# Fitting an antibody to the loops of a DUF4428 domain

How do you grip a surface where greasy side chains sit among charges and exposed backbone? Burying hydrocarbon is favorable, but polar groups stripped of water need new partners. That is the problem posed by this mostly looped site on a DUF4428 domain-containing protein from *Secundilactobacillus collinoides*.

The target sequence: MAFCPIDRTRIGVLSFWKVKDGVICNTCGRKIGLIHGIDDAEEIARSYTVDELKELVSNHQQVSRKHAKVQYS

The starting antibody Fv: VH: EVQLQQSGPELVKPGASVKISCKASGYTFTKNIMNWVKQSHGKNLEWIGLIYPDNGYTRYNQKFKGKATLTVDKSSRTAYMELLSLTSEDSAVYYCARVKFPGSAMDVWGAGTTVTVSS VL: DIQMTQTTSSLSASLGDRVTISCRASQDIDDNLHWYQQKPDGTVNLLIFYADFLQSGVPSRFSGSGSGTDYSLTISNLEQEDIATYFCQQIDDDLITFGGGTKLEIK

Here is the predicted structure of the unmutated complex.
């Protein structure tokens, strides 16, 4: 059983986000604009580290598709 | 085109077991999640469990632990569900359904397999 | 465990009508709510995911709304092909739960 590194909630086995260096809960993903199956959200999530996502959540900011493009180039 | 082809209807005796299949086509079998759902009396839907085909990891609804066993054969792109110690309460239609990502909806369903447990 | 309740088990309406089907969760499910259509032949289709996103290929006369514990599926301009049973579904950390279904008939 794992806990989300951002908000310390339990990460269930049915709903979560794989990111560059870990796993976060669905709630934190939703706060930063990640919705499963929408706008390549899974690819975008994998381009961010946990620390980067902590900053986005703390600052009430959304993930960016530009971030994913930089990671691939 | 994404398709899930389920095996045909089963008529079985109480106390026996049955194994039904769900063959996937039109997507990468190991990159998605296969779920199984029971429909009783043509109405009530109950989630049985899921399997990750890439590593065989399973998660079951507690109600179905000991009743259902989920497996996959990656080479034939087929998921299986075995039901044990059948009773009349196991008579139902059983669906397989694909989930693309953890937490997303069941976006493709098989046509269902009717299991009838004779008295 | 989270219970999903569809209090209307069957519903009858006329072609061209607008109908709303309700689904209530026993606790806040944060829009983790999906809607499915089961045709009389048993075919099951995803209609709406995450409360209000329309699945690709589904007619725009279908829409979803709601938040927290109360969710709705709305069908406008009912057509003959909308004869079906409609199920809501939630996904939490440990369990997937369906509503009891609402059977829609057209006069």

Numbering is sequential along each chain. Binder residues carry VH or VL, and unprefixed residues belong to the target. Every structure and binding verdict here is computed rather than measured.

## VH Y57I and VL F53Y

What is the predicted effect of VH Y57I and VL F53Y on binding? Positive.

In CDR-L2, the new tyrosine keeps an aromatic ring against I35 and I38 while adding a hydroxyl. VH 57, in CDR-H2, only grazes V13 before and after, though nearby VH R59 gains contact with L14. These small shifts don't clearly explain the gain. Both substitutions carry forward.

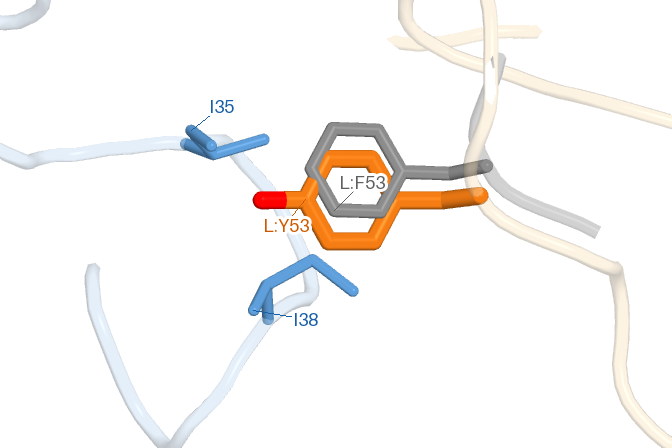
VL F53Y, with the old side chain in gray, the new in orange, and target I35 and I38 in blue. The close-ups each come from a single predicted structure, whose polar contacts are dashed; a bond that most other predictions lack is treated as absent in the text.

## VH L50Y and VL F49K

Would VH L50Y and VL F49K bind any differently from the best design so far? Yes, far more weakly, the prediction says.

VH L50 in CDR-H2 rests on L14, and framework residue VL F49 on I38. The candidate has no reliable pose, but tyrosine may crowd the first contact while lysine brings charge to the second. Neither is kept.

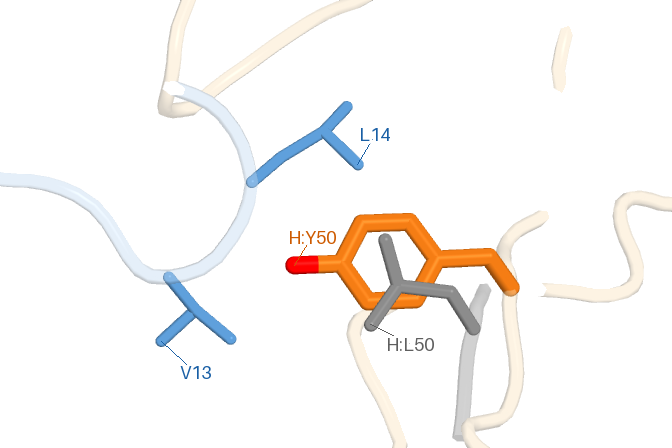
VH L50Y beside target V13 and L14.

## VH P102G and VL F49P

Will the target be held less tightly after VH P102G and VL F49P? Yes, predicted binding weakens.

In CDR-H3, glycine keeps the backbone hydrogen bond to H36 and adds one with F16, but gives up proline's packing against S15 and F16. VL 49 loses I38, and VH F101 shifts from H36 and G37 to F16. Lost packing and a looser loop plausibly outweigh the new bond, and the pair is dropped.

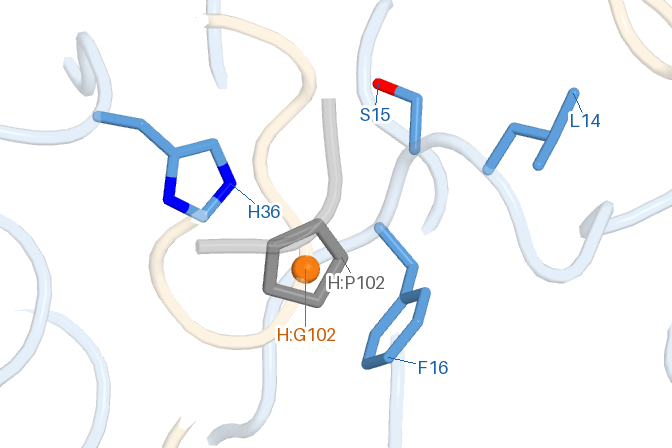
VH P102G with target L14, S15, F16 and H36.

## VH R59V and VL I96T

Following VH R59V and VL I96T, how does the candidate compare with the best design so far? It is predicted to bind better.

Valine in CDR-H2 keeps V13 but releases L14, which the new CDR-L3 threonine now contacts. VL D93 gains a backbone hydrogen bond with L14, and VL D94 settles against V13. A closer CDR-L3 fit may outweigh VH Y52's lost bond to V13 and VH F101's lost contact with H36. Both substitutions stay.

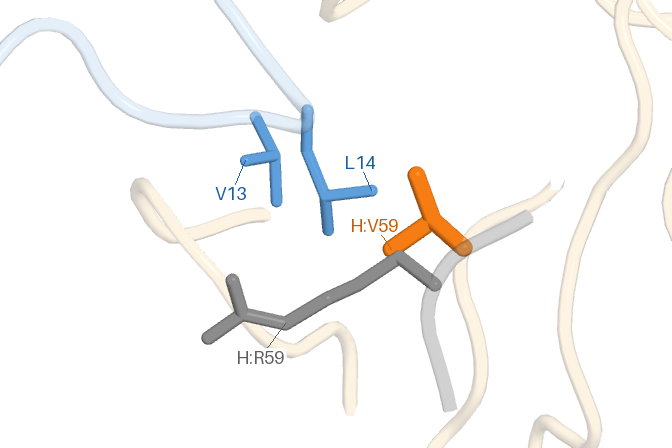
VH R59V next to target V13 and L14.

## VH F101R and VL D94R

Would I regret ordering VH F101R with VL D94R? Probably, as predicted binding gets far worse.

The CDR-H3 arginine gains a salt bridge with E42 but loses the ring's contact with G37. In CDR-L3, reversing the charge breaks the salt bridge to R10 and may repel it. The pair is discarded.

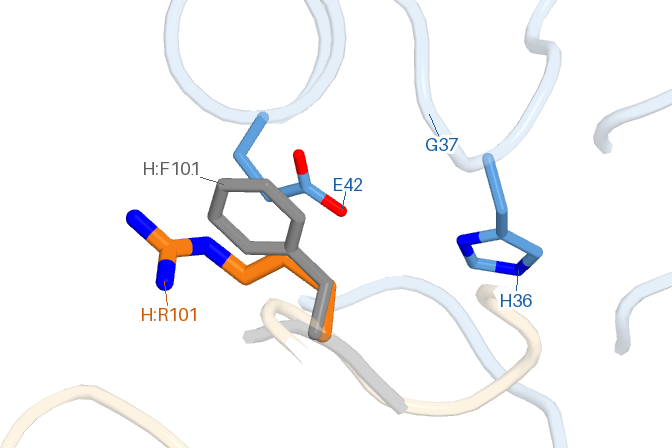
VH F101R with target H36, G37 and E42.

## VH G103A and VL I91T

If VH G103A and VL I91T were made, would binding suffer? Yes, severely, according to the prediction.

Both original residues hold L14: VH G103 through a backbone hydrogen bond, and VL I91, in CDR-L3, through packing. No dependable pose emerges, but an added methyl could crowd CDR-H3, while threonine offers less hydrophobic surface. Neither carries forward.

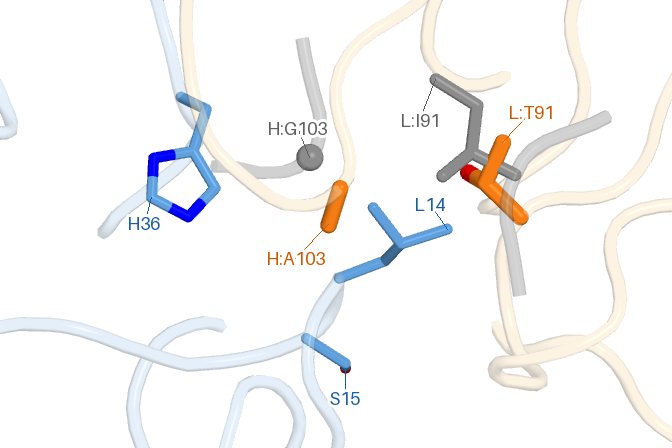
VH G103A and VL I91T around target L14, S15 and H36.

## VL Y50D and VL D94E

What is the expected effect of VL Y50D and VL D94E on binding? Negative.

In CDR-L2, aspartate trades tyrosine's hydrogen bond to R30 for a salt bridge and keeps I35, but stops packing against R30 and I38. Glutamate at VL 94 still pairs with R10 but leaves V13. Charge pairing seems not to repay the lost packing, so both are dropped.

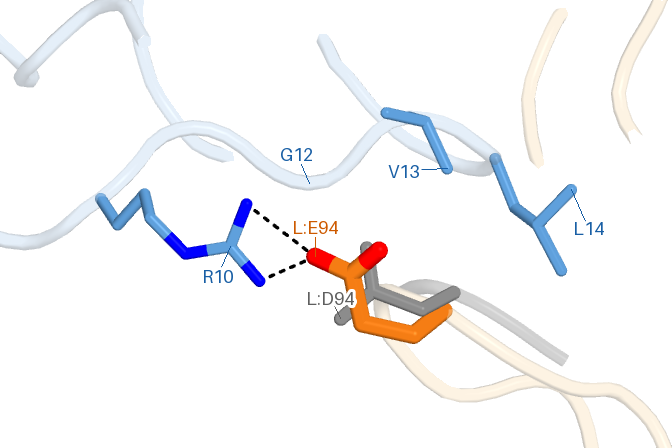
VL D94E near target R10, G12, V13 and L14.

## VL I91T and VL D94T

Would VL I91T and VL D94T change how well the target is bound? Yes, predicted binding is far weaker.

Threonines replace the isoleucine against L14 and the acid paired with R10, and the candidate cannot be placed reliably. A second setback involving VL I91T casts suspicion on it without isolating it. Neither substitution stays.

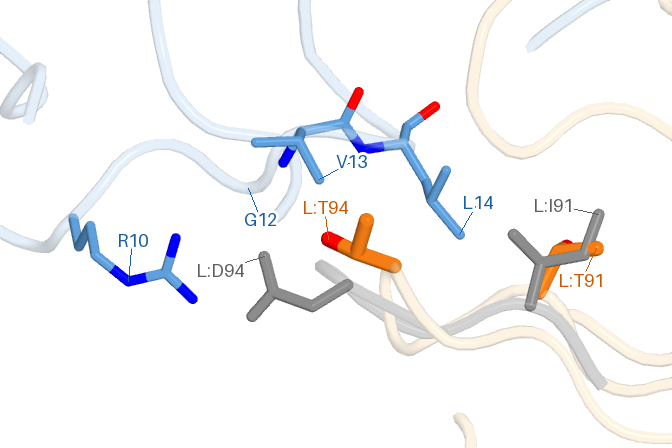
VL D94T and VL I91T, laid onto the earlier design's pose, with target R10, G12, V13 and L14.

## VL N32R and VL L95D

Will the grip loosen after VL N32R and VL L95D? No, it is predicted to be about equally tight.

In CDR-L1, arginine swaps a glancing contact with N26 for a hydrogen bond to S15. VL 95, in CDR-L3, only brushes L14 either way. With no net gain, the best design so far stands.

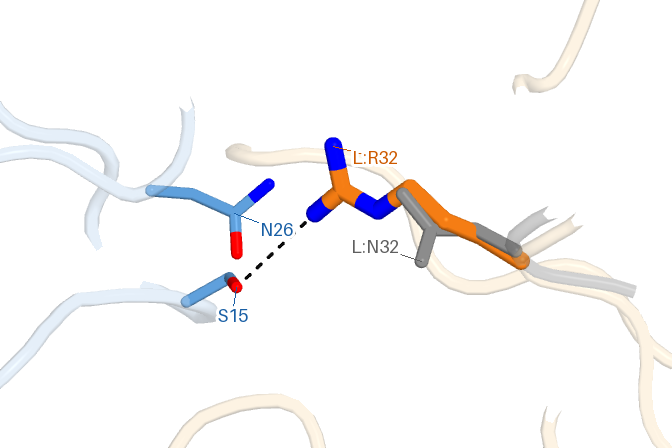
VL N32R with target S15 and N26.

## VH A105G and VL D31S

After VH A105G and VL D31S, how does binding compare with the best design so far? It is predicted to improve.

VH 105, in CDR-H3, makes no lasting contact in either form. In CDR-L1, VL D31 has no stable partner by this stage, and serine merely skims R30. The benefit may be indirect: VL N32 gains hydrogen bonds to N26 and R30, and VH F101 regains H36. Both substitutions carry forward.

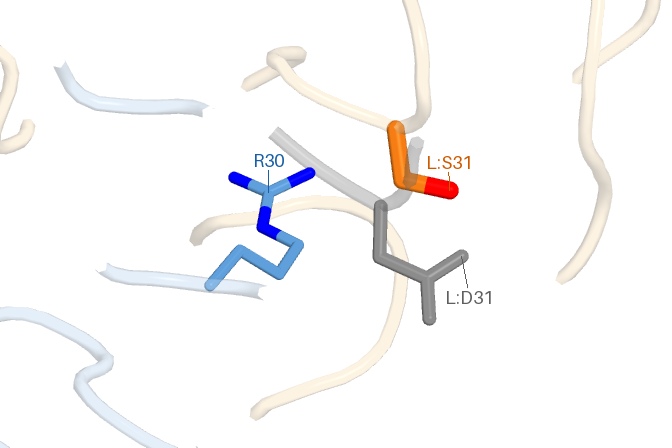
VL D31S beside target R30.

## VL D30I and VL D94M

Is VL D30I with VL D94M an order I'd regret? Probably, since computed binding falls sharply.

Isoleucine in CDR-L1 keeps the backbone hydrogen bond to R30 but loses the salt bridge. Methionine lies against V13 instead of pairing with R10. Removing two charge partners is the likely cost, and the pair is rejected.

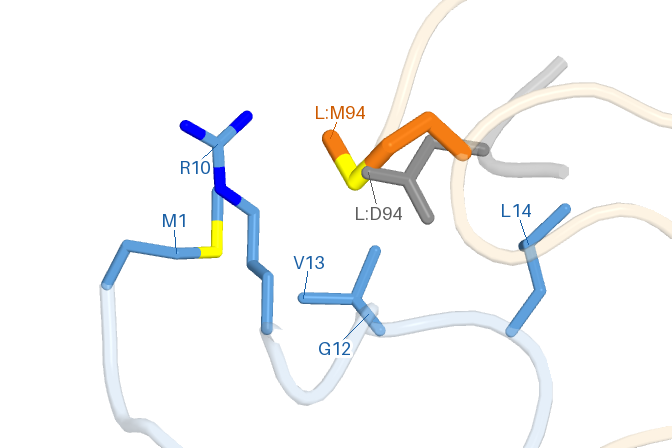
VL D94M near target R10, V13 and L14.

## VH F101L and VL F49L

Would binding suffer with VH F101L and VL F49L? Yes, the predicted loss is large.

VH F101 spans H36, G37 and E42, whereas leucine retains only E42. At VL 49, packing against I38 fades to a light touch. Leucine is hydrophobic too, so the rings' reach and flat shape may be what matters. Both phenylalanines remain.

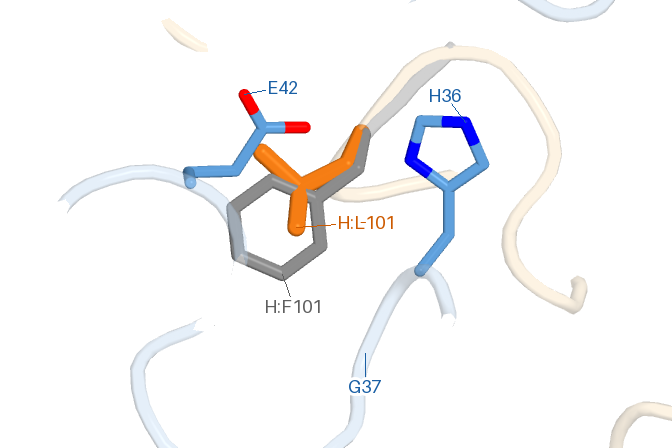
VH F101L with target H36, G37 and E42.

## VH Y52R and VL F49Y

What effect should we expect from VH Y52R and VL F49Y? Negative, and the predicted drop is steep.

VH 52, in CDR-H2, goes from grazing V13 and F16 to grazing only F16, while VL 49 still meets I38. The contacts don't explain so large a loss. Neither substitution is kept.

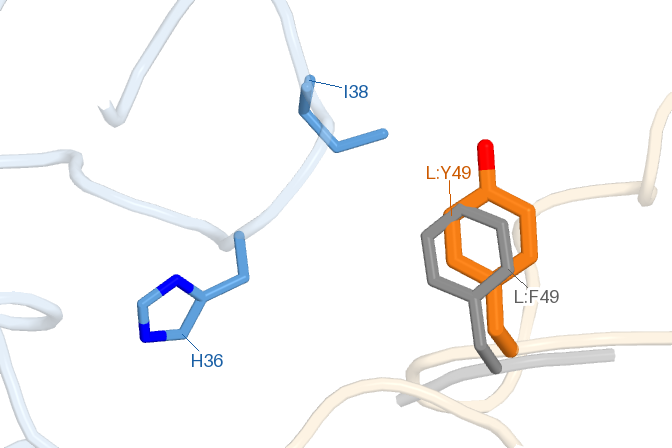
VL F49Y beside target H36 and I38.

## VH F101P and VL Y53N

Would VH F101P and VL Y53N bind differently from the best design so far? Yes, far more weakly in the prediction.

One lost ring covered H36, G37 and E42, and the other I35 and I38. Proline may also distort CDR-H3, though there is no trustworthy pose to check. Both substitutions are dropped.

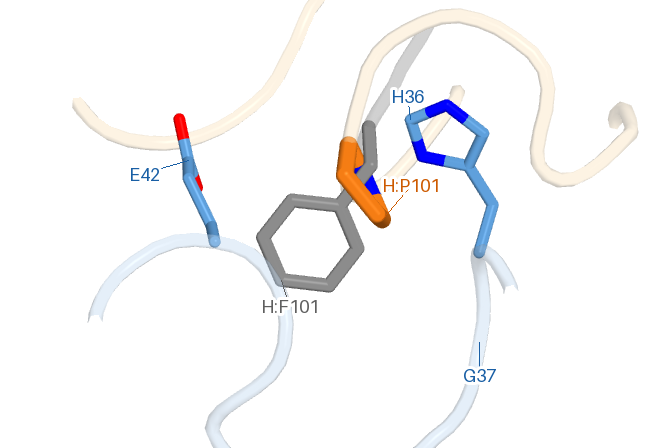
VH F101P near target H36, G37 and E42.

## VL Y53E and VL L95V

Will the target be bound less tightly after VL Y53E and VL L95V? Yes, modelled binding is much weaker.

Glutamate keeps I38 but loses I35, while VL 95 stays on the fringe of L14. A carboxylate probably suits two isoleucines poorly. The pair is set aside.

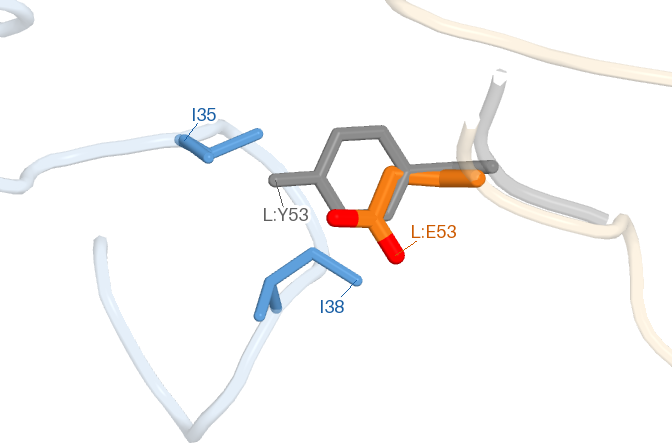
VL Y53E with target I35 and I38.

## VH S104A and VL Y50R

Following VH S104A and VL Y50R, how does the candidate compare with the best design so far? It is predicted to bind far worse.

Arginine keeps I35 but loses H36, and VH 104 in CDR-H3 gives up its faint H36 contact. CDR-L1 also loses hydrogen bonds to N26 and R30, perhaps because the new positive charge disturbs R30. VH Y52 gains contacts with V13 and F16, apparently without compensating. Neither substitution stays.

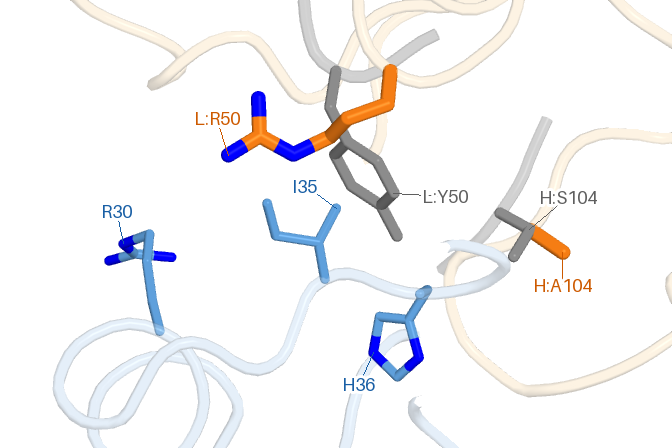
VL Y50R and VH S104A with target R30, I35 and H36.

## What this target wants

The best design overall carries VH Y57I, R59V and A105G with VL D31S, F53Y and I96T. It is predicted to bind far better than the start, with moderate confidence in the modelled interface.

Its sequence: VH: EVQLQQSGPELVKPGASVKISCKASGYTFTKNIMNWVKQSHGKNLEWIGLIYPDNGITVYNQKFKGKATLTVDKSSRTAYMELLSLTSEDSAVYYCARVKFPGSGMDVWGAGTTVTVSS VL: DIQMTQTTSSLSASLGDRVTISCRASQDIDSNLHWYQQKPDGTVNLLIFYADYLQSGVPSRFSGSGSGTDYSLTISNLEQEDIATYFCQQIDDDLTTFGGGTKLEIK

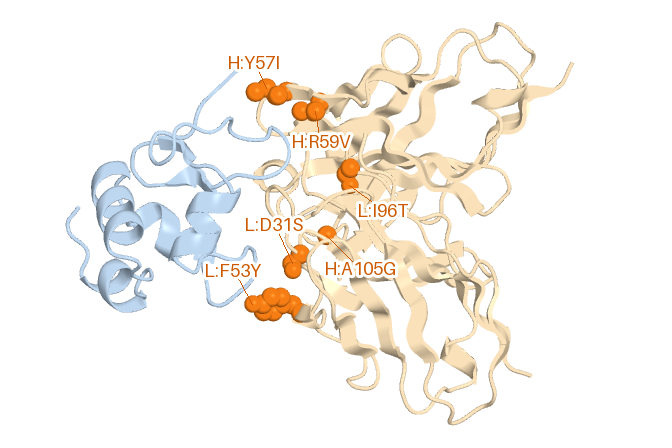
The final complex, with the target in pale blue, the binder in pale orange, and side chains that differ from the start as orange spheres.

Because substitutions come in pairs, the preferences of single positions are inferences. The predictions favor a largely hydrophobic cradle for L14, built from VH W47, VH L50, VL I91 and VL T96, with VH V59 against V13. In CDR-H3, they favor VH G103 bonding to the L14 backbone and VH P102 resting on F16.

They also favor aromatic rings along the loop from I35 to I38: VH F101, VL F49, VL Y50 and VL Y53. The target's arginines are best met by acids, VL D30 for R30 and VL D94 for R10, with VL N32 supplying hydrogen bonds to N26 and R30.

The predictions argue against shrinking or charging those rings, even for a new salt bridge, and against removing those acids or disturbing VH L50, VH G103 and VL I91. The computed gains come from adjustments around these anchors that leave their chemistry intact.